A histidine set among aromatic and aliphatic side chains is the most distinctive residue of this site on an EF-hand domain-containing protein from Gossypium (cotton). The binder is a nanobody (VHH), numbered sequentially along the chain shown rather than by an antibody scheme. All structures and effects on binding described here are computed, and none has been checked by experiment.

Target sequence: MSVAVLDSKTVTRFVEAKEAFKKCVEKYFKMVDSNGNGVICRRKLREGLDLLFTVEHESTVSKEDIDNFHSMIFDKFDEDRNGKLDLYEFAALVKEIMMAMARGMGSLPVIVALDQDSLLMMAVQHEIGS

Starting design: EVQLVESGGGLVQPGRSLTLSCAASGFTVSTSSMGWYRQAPGKQRELVAAILGDTTFYADSVKGRFTISRDNAKNSIYLQMNSLRPEDTALYYCARDSFILYRLHYVWGQGTQVTVSS

The two are predicted to dock like this:
């Protein structure tokens, strides 16, 4: 865990850096797809998102609401409705979550604790290296 | 119930010092992301200083002049403001930030006014 400061531009610039973003998403997809099947199920996506984003959920949000949110976003990107996401569907889902987070931040910087391997930390590191 | 109460604002001359206090209830500041923000008339609210664990952050405009600190026993954070300038005039807010379902949420105090003028 490291402490970082970021704003919406930190996130959008990383997503728009298509080669760097694509490489990170592919790396995370392979980590979540531990069986190497080229697809990930609903449960693996839920576990993967918790690791990728390393964000604390408020205790005031019920576990049921958290589960329902994740199920809803999974269903949105599972276009074939086969219960699994391929790499392209996963990348689109991750991009949408990151863009939604950026919209919520605005220009006001926030201080957060991030895992070194999280997508938000990769966005912070990309900004610093620019 | 989560509450943040700021105090310590006032009218001071340039070059003087003030200490702002923020007392928190309903959560533990030692494990929370806490910050001081300010909003001058006609401007957007901006981050001044933040603390999370043992790490602190300062806006460039206040580095070397302002110090954020935490007292875990009093469940409070503070902002020591030295060498105050007229451009530091603003309503100062204490805030806690957290993510809920990947969305950033703030809990704000009511604010305490700092006015720096001769």
């Amino acid at each position: 865990m490291s402490v970082a400061v970021l704003d919406s531009k930190t996130v959008t610039r990383f997503v728009e850096a298509k080669e760097a973003f694509k490489k990170c998403v592919e790396k995370y997809f392979k980590m979540v797809d531990s069986n190497g099947n080229g697809v990930i199920c609903r449960r693996k996506l839920r576990e993967g998102l918790d690791l990728l984003f390393t964000v604390e959920h408020e205790s005031t949000v019920s576990k049921e609401d958290i589960d329902n949110f994740h199920s809803m976003i999974f269903d949105k990107f599972d276009e074939d409705r086969n219960g699994k996401l391929d790499l392209y569907e996963f990348a689109a889902l991750v991009k949408e979550i990151m863009m939604a987070m950026a919209r919520g931040m605005g220009s006001l910087p926030v201080i957060v604790a991030l895992d070194q391997d999280s997508l938000l930390m990769m966005a912070v590191q990309h900004e610093i290296g620019s | 119930e989560v509450q943040l109460v700021e105090s310590g604002g006032g009218l001071v001359q340039p070059g003087r010092s003030l200490t702002l206090s923020c007392a928190a209830s309903g959560f533990t500041v030692s494990t929370s992301s806490m910050g001081w923000y300010r909003q001058a008339p006609g401007k957007q609210r901006e981050l001044v200083a933040a603390i999370l664990g043992d790490t602190t952050f300062y806006a460039d405009s206040v580095k070397g002049r302002f110090t954020i600190s935490r007292d875990n026993a009093k469940n409070s954070i503070y902002l020591q403001m030295n060498s105050l300038r007229p451009e530091d005039t603003a309503l100062y807010y204490c805030a806690r930030d957290s993510f809920i379902l990947y969305r950033l949420h703030y809990v704000w105090g009511q604010g305490t006014q700092v006015t720096v003028s001769s």

In the starting model, CDR3 residues F99, L101 and Y102 lie against a hydrophobic, largely helical surface that includes the histidine, target H70. Binder R96 pairs with target E58 in a loop. CDR1 and CDR2 meet the target strands bearing V3, V5 and I111 to A113, while the framework covers target L108 and P109.

## Trial 1: F99→L and Y102→F

Together, the binder substitutions F99→L and Y102→F are predicted to be damaging relative to the starting design. F99 originally rests against target V55, M101, M105 and V112, while Y102 sits among target F53, F69, I97 and M101 and hydrogen-bonds to H70. Leucine offers less surface and phenylalanine lacks the hydroxyl, but the variant cannot be placed reliably, so either loss may be responsible.

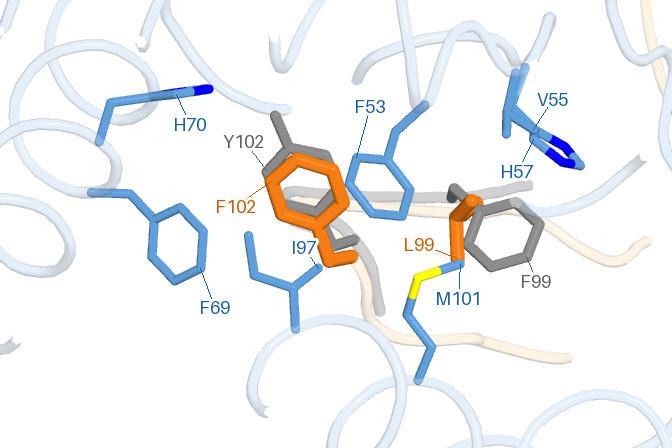
F99→L and Y102→F near target F53, V55, F69, H70 and M101, with old side chains in gray, new ones in orange and target residues in blue. In every panel, a dashed line is a polar contact in that particular model; the text counts only contacts that most of the models share.

## Trial 2: L52→I and Y102→F

With L52→I and Y102→F, the binder is less likely to bind than the starting design, by the model. L52 in CDR2 spans target V3, I111, V112 and A113. Isoleucine branches closer to the backbone and may fit these strands less well, while F102 cannot keep the hydroxyl bond to target H70. The new contacts are uncertain.

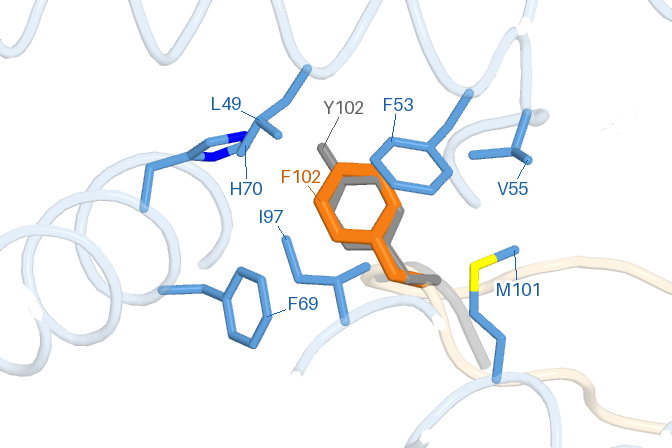
Y102→F among target F53, F69, H70, I97 and M101.

## Trial 3: Y102→H

Y102→H alone is predicted to be deleterious. No dependable arrangement emerges for the variant. Histidine can form hydrogen bonds, but it is shorter and more polar than tyrosine, and is probably a poorer match for target F53, F69, I97 and M101.

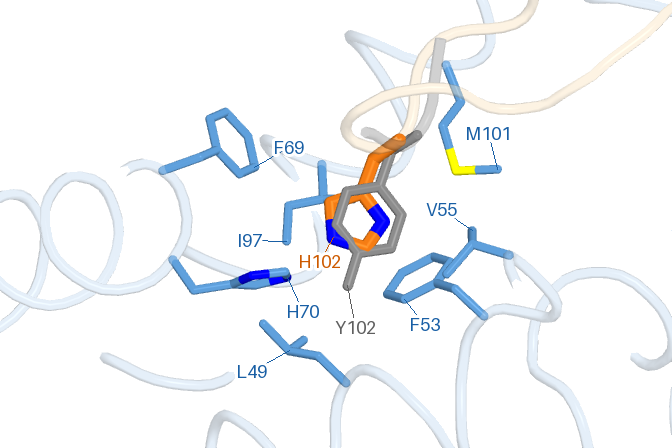
Y102→H beside target F53, F69, H70, I97 and M101.

## Trial 4: R96→I

R96→I, at the base of CDR3, is predicted to destabilize the complex. Arginine forms a salt bridge with target E58 that a short, uncharged isoleucine cannot replace. Losing that charge pair is the likely cause, although the model leaves the new geometry unresolved.

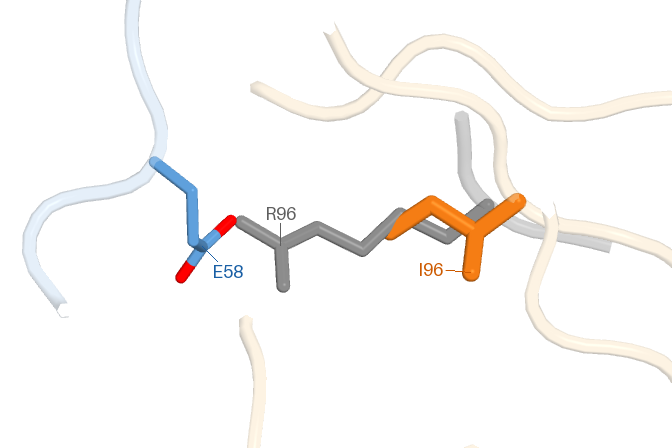
R96→I with target E58.

## Trial 5: S33→I and L101→I

The combination of S33→I and L101→I is predicted to be damaging. S33 in CDR1 hydrogen-bonds to the backbone of target I111, and binder L101 lies against target V61, I66 and F69. The first substitution trades a hydroxyl for bulk and the second reshapes a hydrophobic side chain. Their effects cannot be separated, and neither isoleucine is placed with confidence.

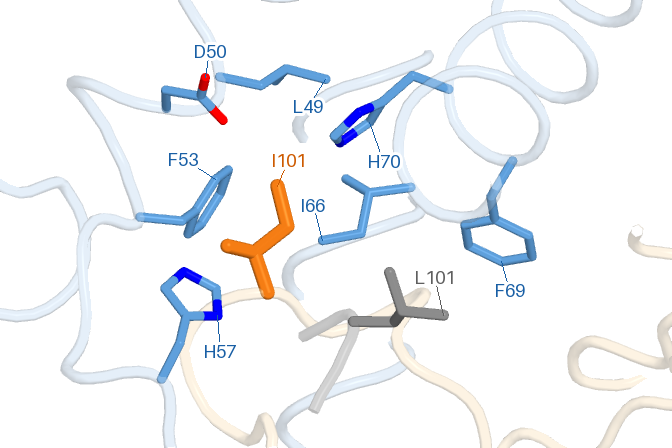
L101→I near target F53, H57, I66 and F69.

## Trial 6: S33→G and F99→S

S33→G with F99→S makes binding less likely, by the model. Glycine gives up the side-chain bond to target I111, and serine at 99 removes the ring that covers target V55, M101, M105 and V112. Either could matter, and there is no trustworthy structure to distinguish them.

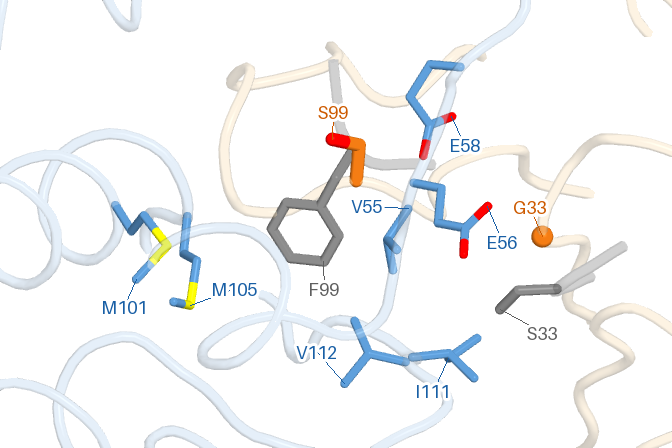
S33→G and F99→S with target V55, M101, M105, I111 and V112.

## Trial 7: A50→G and I51→M

The CDR2 substitutions A50→G and I51→M are predicted to be neutral as a pair. A50 rests on target I111, whereas G50 only grazes it. M51 also brushes that residue, where I51 has no consistent contact. Elsewhere, binder Y102 loses its packing against target H70. These shifts may be minor or may offset each other, and the starting design remains the best design so far.

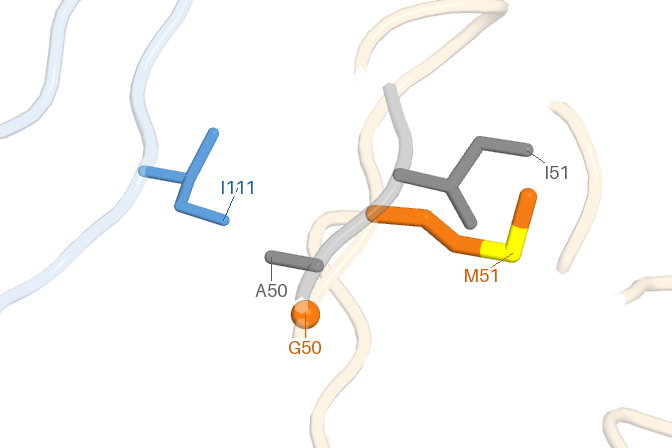
A50→G and I51→M beside target I111.

## Trial 8: D97→S

D97→S in CDR3 is predicted to be strongly advantageous. The aspartate lies against target V110, while the serine only skims V110 and I111, and binder S33 gains packing against target I111. A plausible explanation is that serine avoids the cost of holding a carboxylate against a hydrophobic strand. This variant becomes the best design so far, and S97 is carried forward.

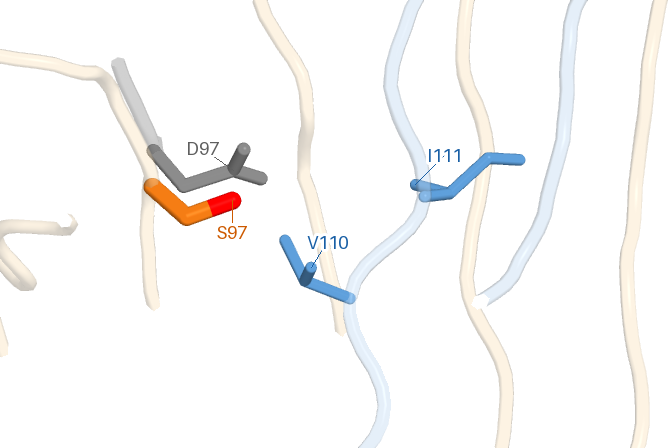
D97→S next to target V110 and I111.

## Trial 9: L52→Y and Y102→F

L52→Y and Y102→F are predicted to destabilize the complex greatly. Y52 meets the same target residues as the leucine. F102 keeps target F53, F69, I97 and M101 but loses both the packing and the hydrogen bond with H70. A hydrogen bond from the backbone of binder L101 to target H57 also disappears. The lost polar contacts may contribute, though a cost from the larger residue at 52 cannot be excluded.

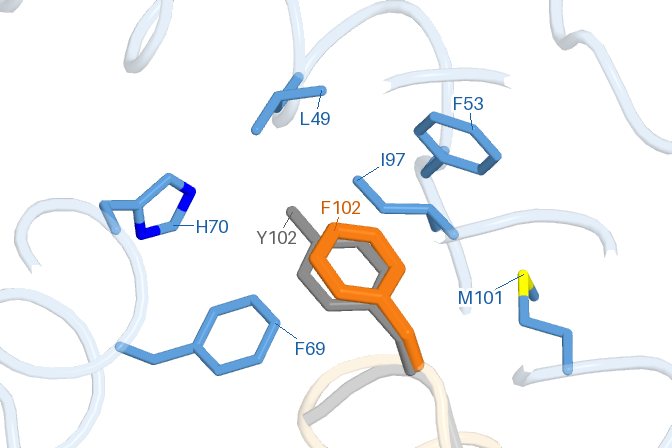
Y102→F with target L49, F53, F69, H70, I97 and M101.

## Trial 10: S33→A and G53→L

Pairing S33→A with G53→L is predicted to be beneficial. Alanine gives up the hydrogen bond to the backbone of target I111 but still packs against that residue. In CDR2, L53 just reaches target V3, where glycine has no steady contact. Added nonpolar surface may suit these strands, although neither substitution is tested alone. Both join S97 in the best design so far.

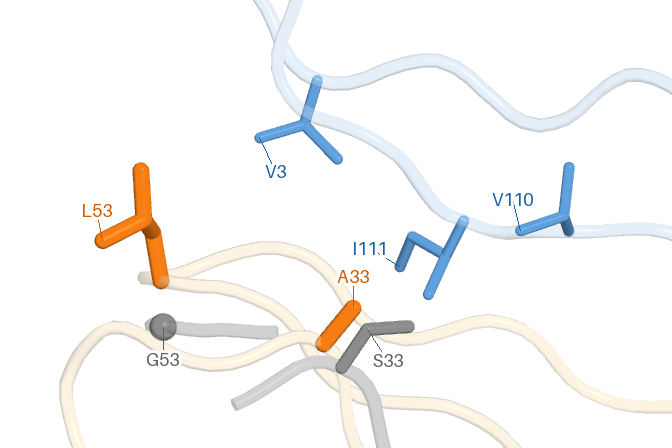
S33→A and G53→L near target V3, V110 and I111.

## Trial 11: A33→F and S98→N

A binder carrying A33→F and S98→N is much less likely to bind, by the model. Beforehand, A33 sits against target I111, and S98 in CDR3 makes only glancing contact with target E56. The variant has no well-defined position on the target. A phenyl ring may crowd the strand, but the asparagine could also contribute.

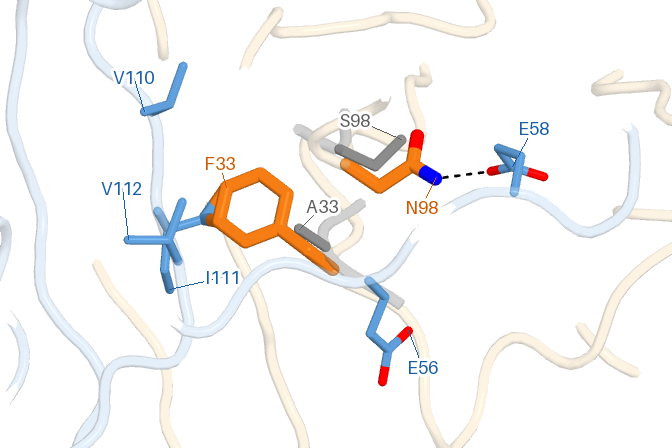
A33→F and S98→N with target E56, E58, V110, I111 and V112.

## Trial 12: A33→S and Y102→F

A33→S together with Y102→F is predicted to be deleterious. Serine restores the hydrogen bond to the backbone of target I111. F102 retains its hydrophobic neighbors and adds target V55, but no longer engages H70. Every trial containing F102 fares worse, which suggests that the tyrosine hydroxyl is useful, although a second substitution is present each time.

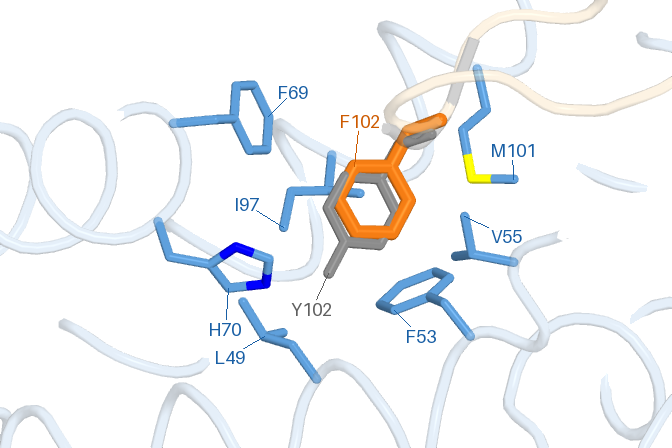
Y102→F amid target F53, V55, F69, H70, I97 and M101.

## Trial 13: Y102→N

Y102→N is predicted to be severely damaging. Asparagine keeps only target M101, losing F53, F69, I97 and H70 along with the hydrogen bond. A polar group alone appears insufficient here, probably because the ring both fills the pocket and carries the hydroxyl out to the histidine.

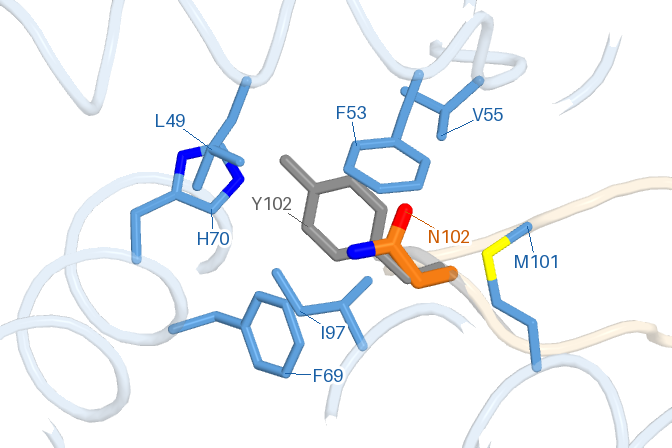
Y102→N near target F53, F69, H70, I97 and M101.

## Trial 14: S97→D and L101→F

S97→D and L101→F are jointly predicted to be highly deleterious. Aspartate again lies against target V110, and F101 keeps target V61 and F69 but exchanges I66 for the acidic D65. Binder F99 gains a backbone-to-backbone hydrogen bond with target E58, and binder W108 gains contact with target L108, without offsetting the loss. Given trial 8, the aspartate is a likely contributor, and the effect of F101 itself is unknown.

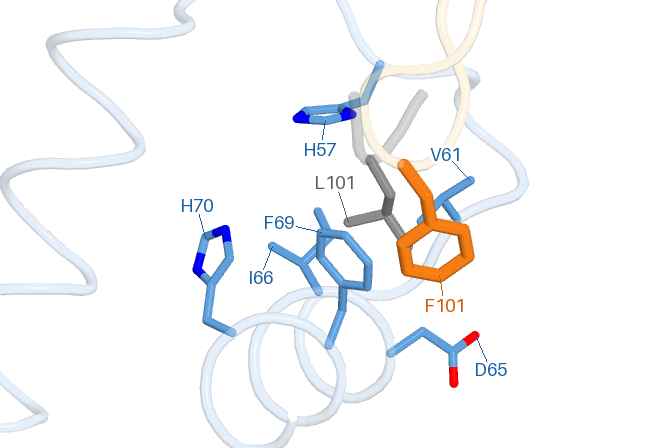
L101→F beside target V61, D65, I66 and F69.

## Trial 15: Y102→A

Y102→A is predicted to destabilize the complex. Of the tyrosine's partners, alanine retains only target M101, just as asparagine does, yet the penalty is smaller. The contacts do not explain this difference. One possibility is that a polar amide in a hydrophobic pocket adds a cost beyond the loss of the ring.

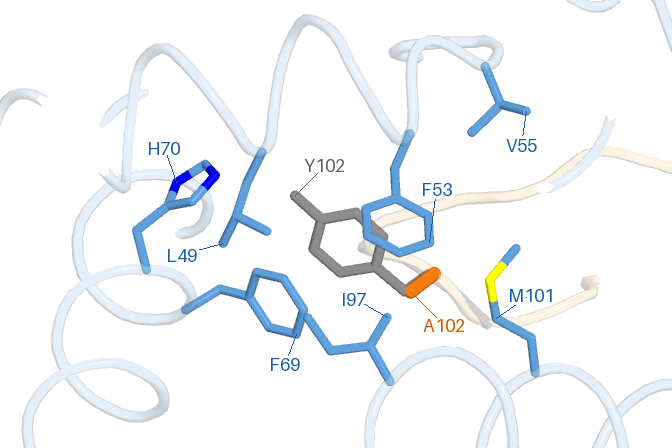
Y102→A with target F53, F69, H70, I97 and M101.

## Trial 16: F99→H

F99→H leaves the design far less likely to bind, by the model. Phenylalanine reaches target V55, M101, M105, V110 and V112, whereas histidine holds only V55. New contacts from binder Y102 to target H57 and from binder W108 to target L108 do not compensate. The polar imidazole seems poorly suited to this patch of methionines and valines.

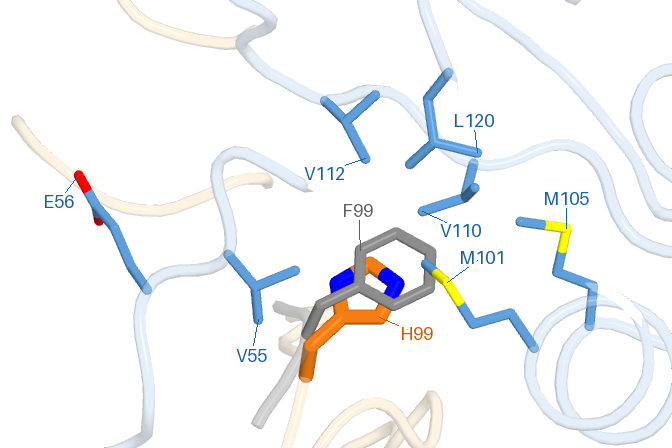
F99→H among target V55, M101, M105, V110 and V112.

## Trial 17: A33→L and I51→V

A33→L combined with I51→V is predicted to be very damaging. L33 extends beyond target I111 to V112, and V51 loses the isoleucine's faint contact with target I111. Binder Y37, L47 and L52 lose target L108, P109 and I111, respectively, while binder L47 and F57 pick up target I111 and binder F99 reaches target L120. This pattern suggests that bulk at 33 shifts the nanobody along the strand, although the leucine is not tested alone.

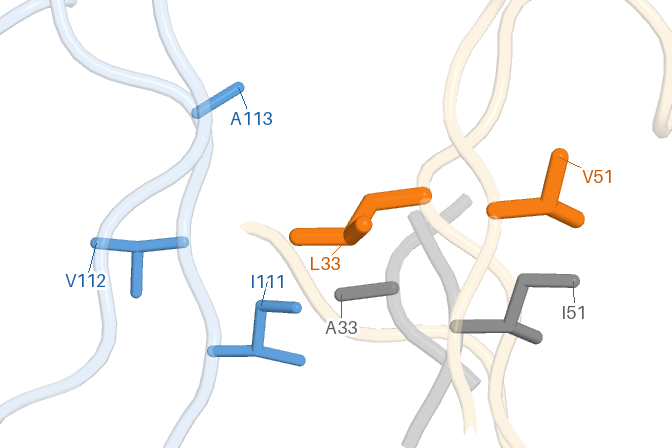
A33→L and I51→V near target I111, V112 and A113.

## The final design and what the target favors

The best design overall comes from trial 10 and carries S33→A, G53→L and D97→S. By the model, it is far more likely to bind than the starting design, and its interface is predicted with moderate confidence.

Final design: EVQLVESGGGLVQPGRSLTLSCAASGFTVSTSAMGWYRQAPGKQRELVAAILLDTTFYADSVKGRFTISRDNAKNSIYLQMNSLRPEDTALYYCARSSFILYRLHYVWGQGTQVTVSS

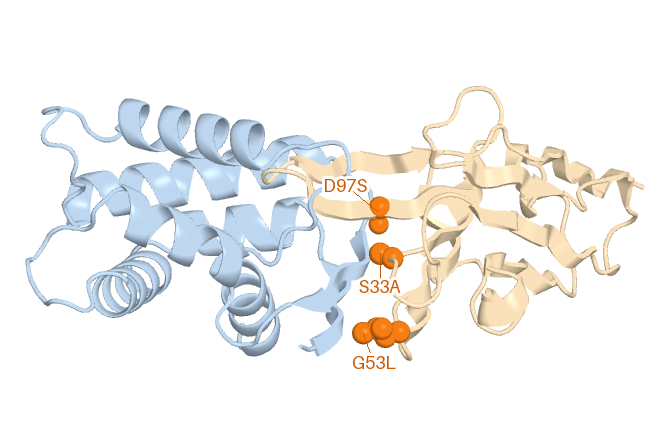
The whole final complex, with the target in pale blue, the binder in pale orange and the side chains of binder A33, L53 and S97 as orange spheres.

The predictions favor a hydrophobic CDR3 with specific polar contacts. Position 102 does best with tyrosine, which fills the pocket around target F53 and F69 and bonds to H70, while histidine, asparagine and alanine each fall short. Position 99 favors phenylalanine over the polar histidine against target M101 and M105, and position 96 favors arginine opposite target E58. Binder L101 and L104 complete the hydrophobic face, though neither is tested in isolation.

Along the target strand from V110 to A113, the predictions favor small, uncharged binder residues at 97 and 33, supported by packing from A50 and L52. Serine in place of aspartate at 97 is the clearest predicted gain. The features to avoid are aspartate at 97, smaller or more polar replacements for the rings at 99 and 102, loss of the salt bridge at 96 and, on the evidence of paired substitutions only, bulk at 33.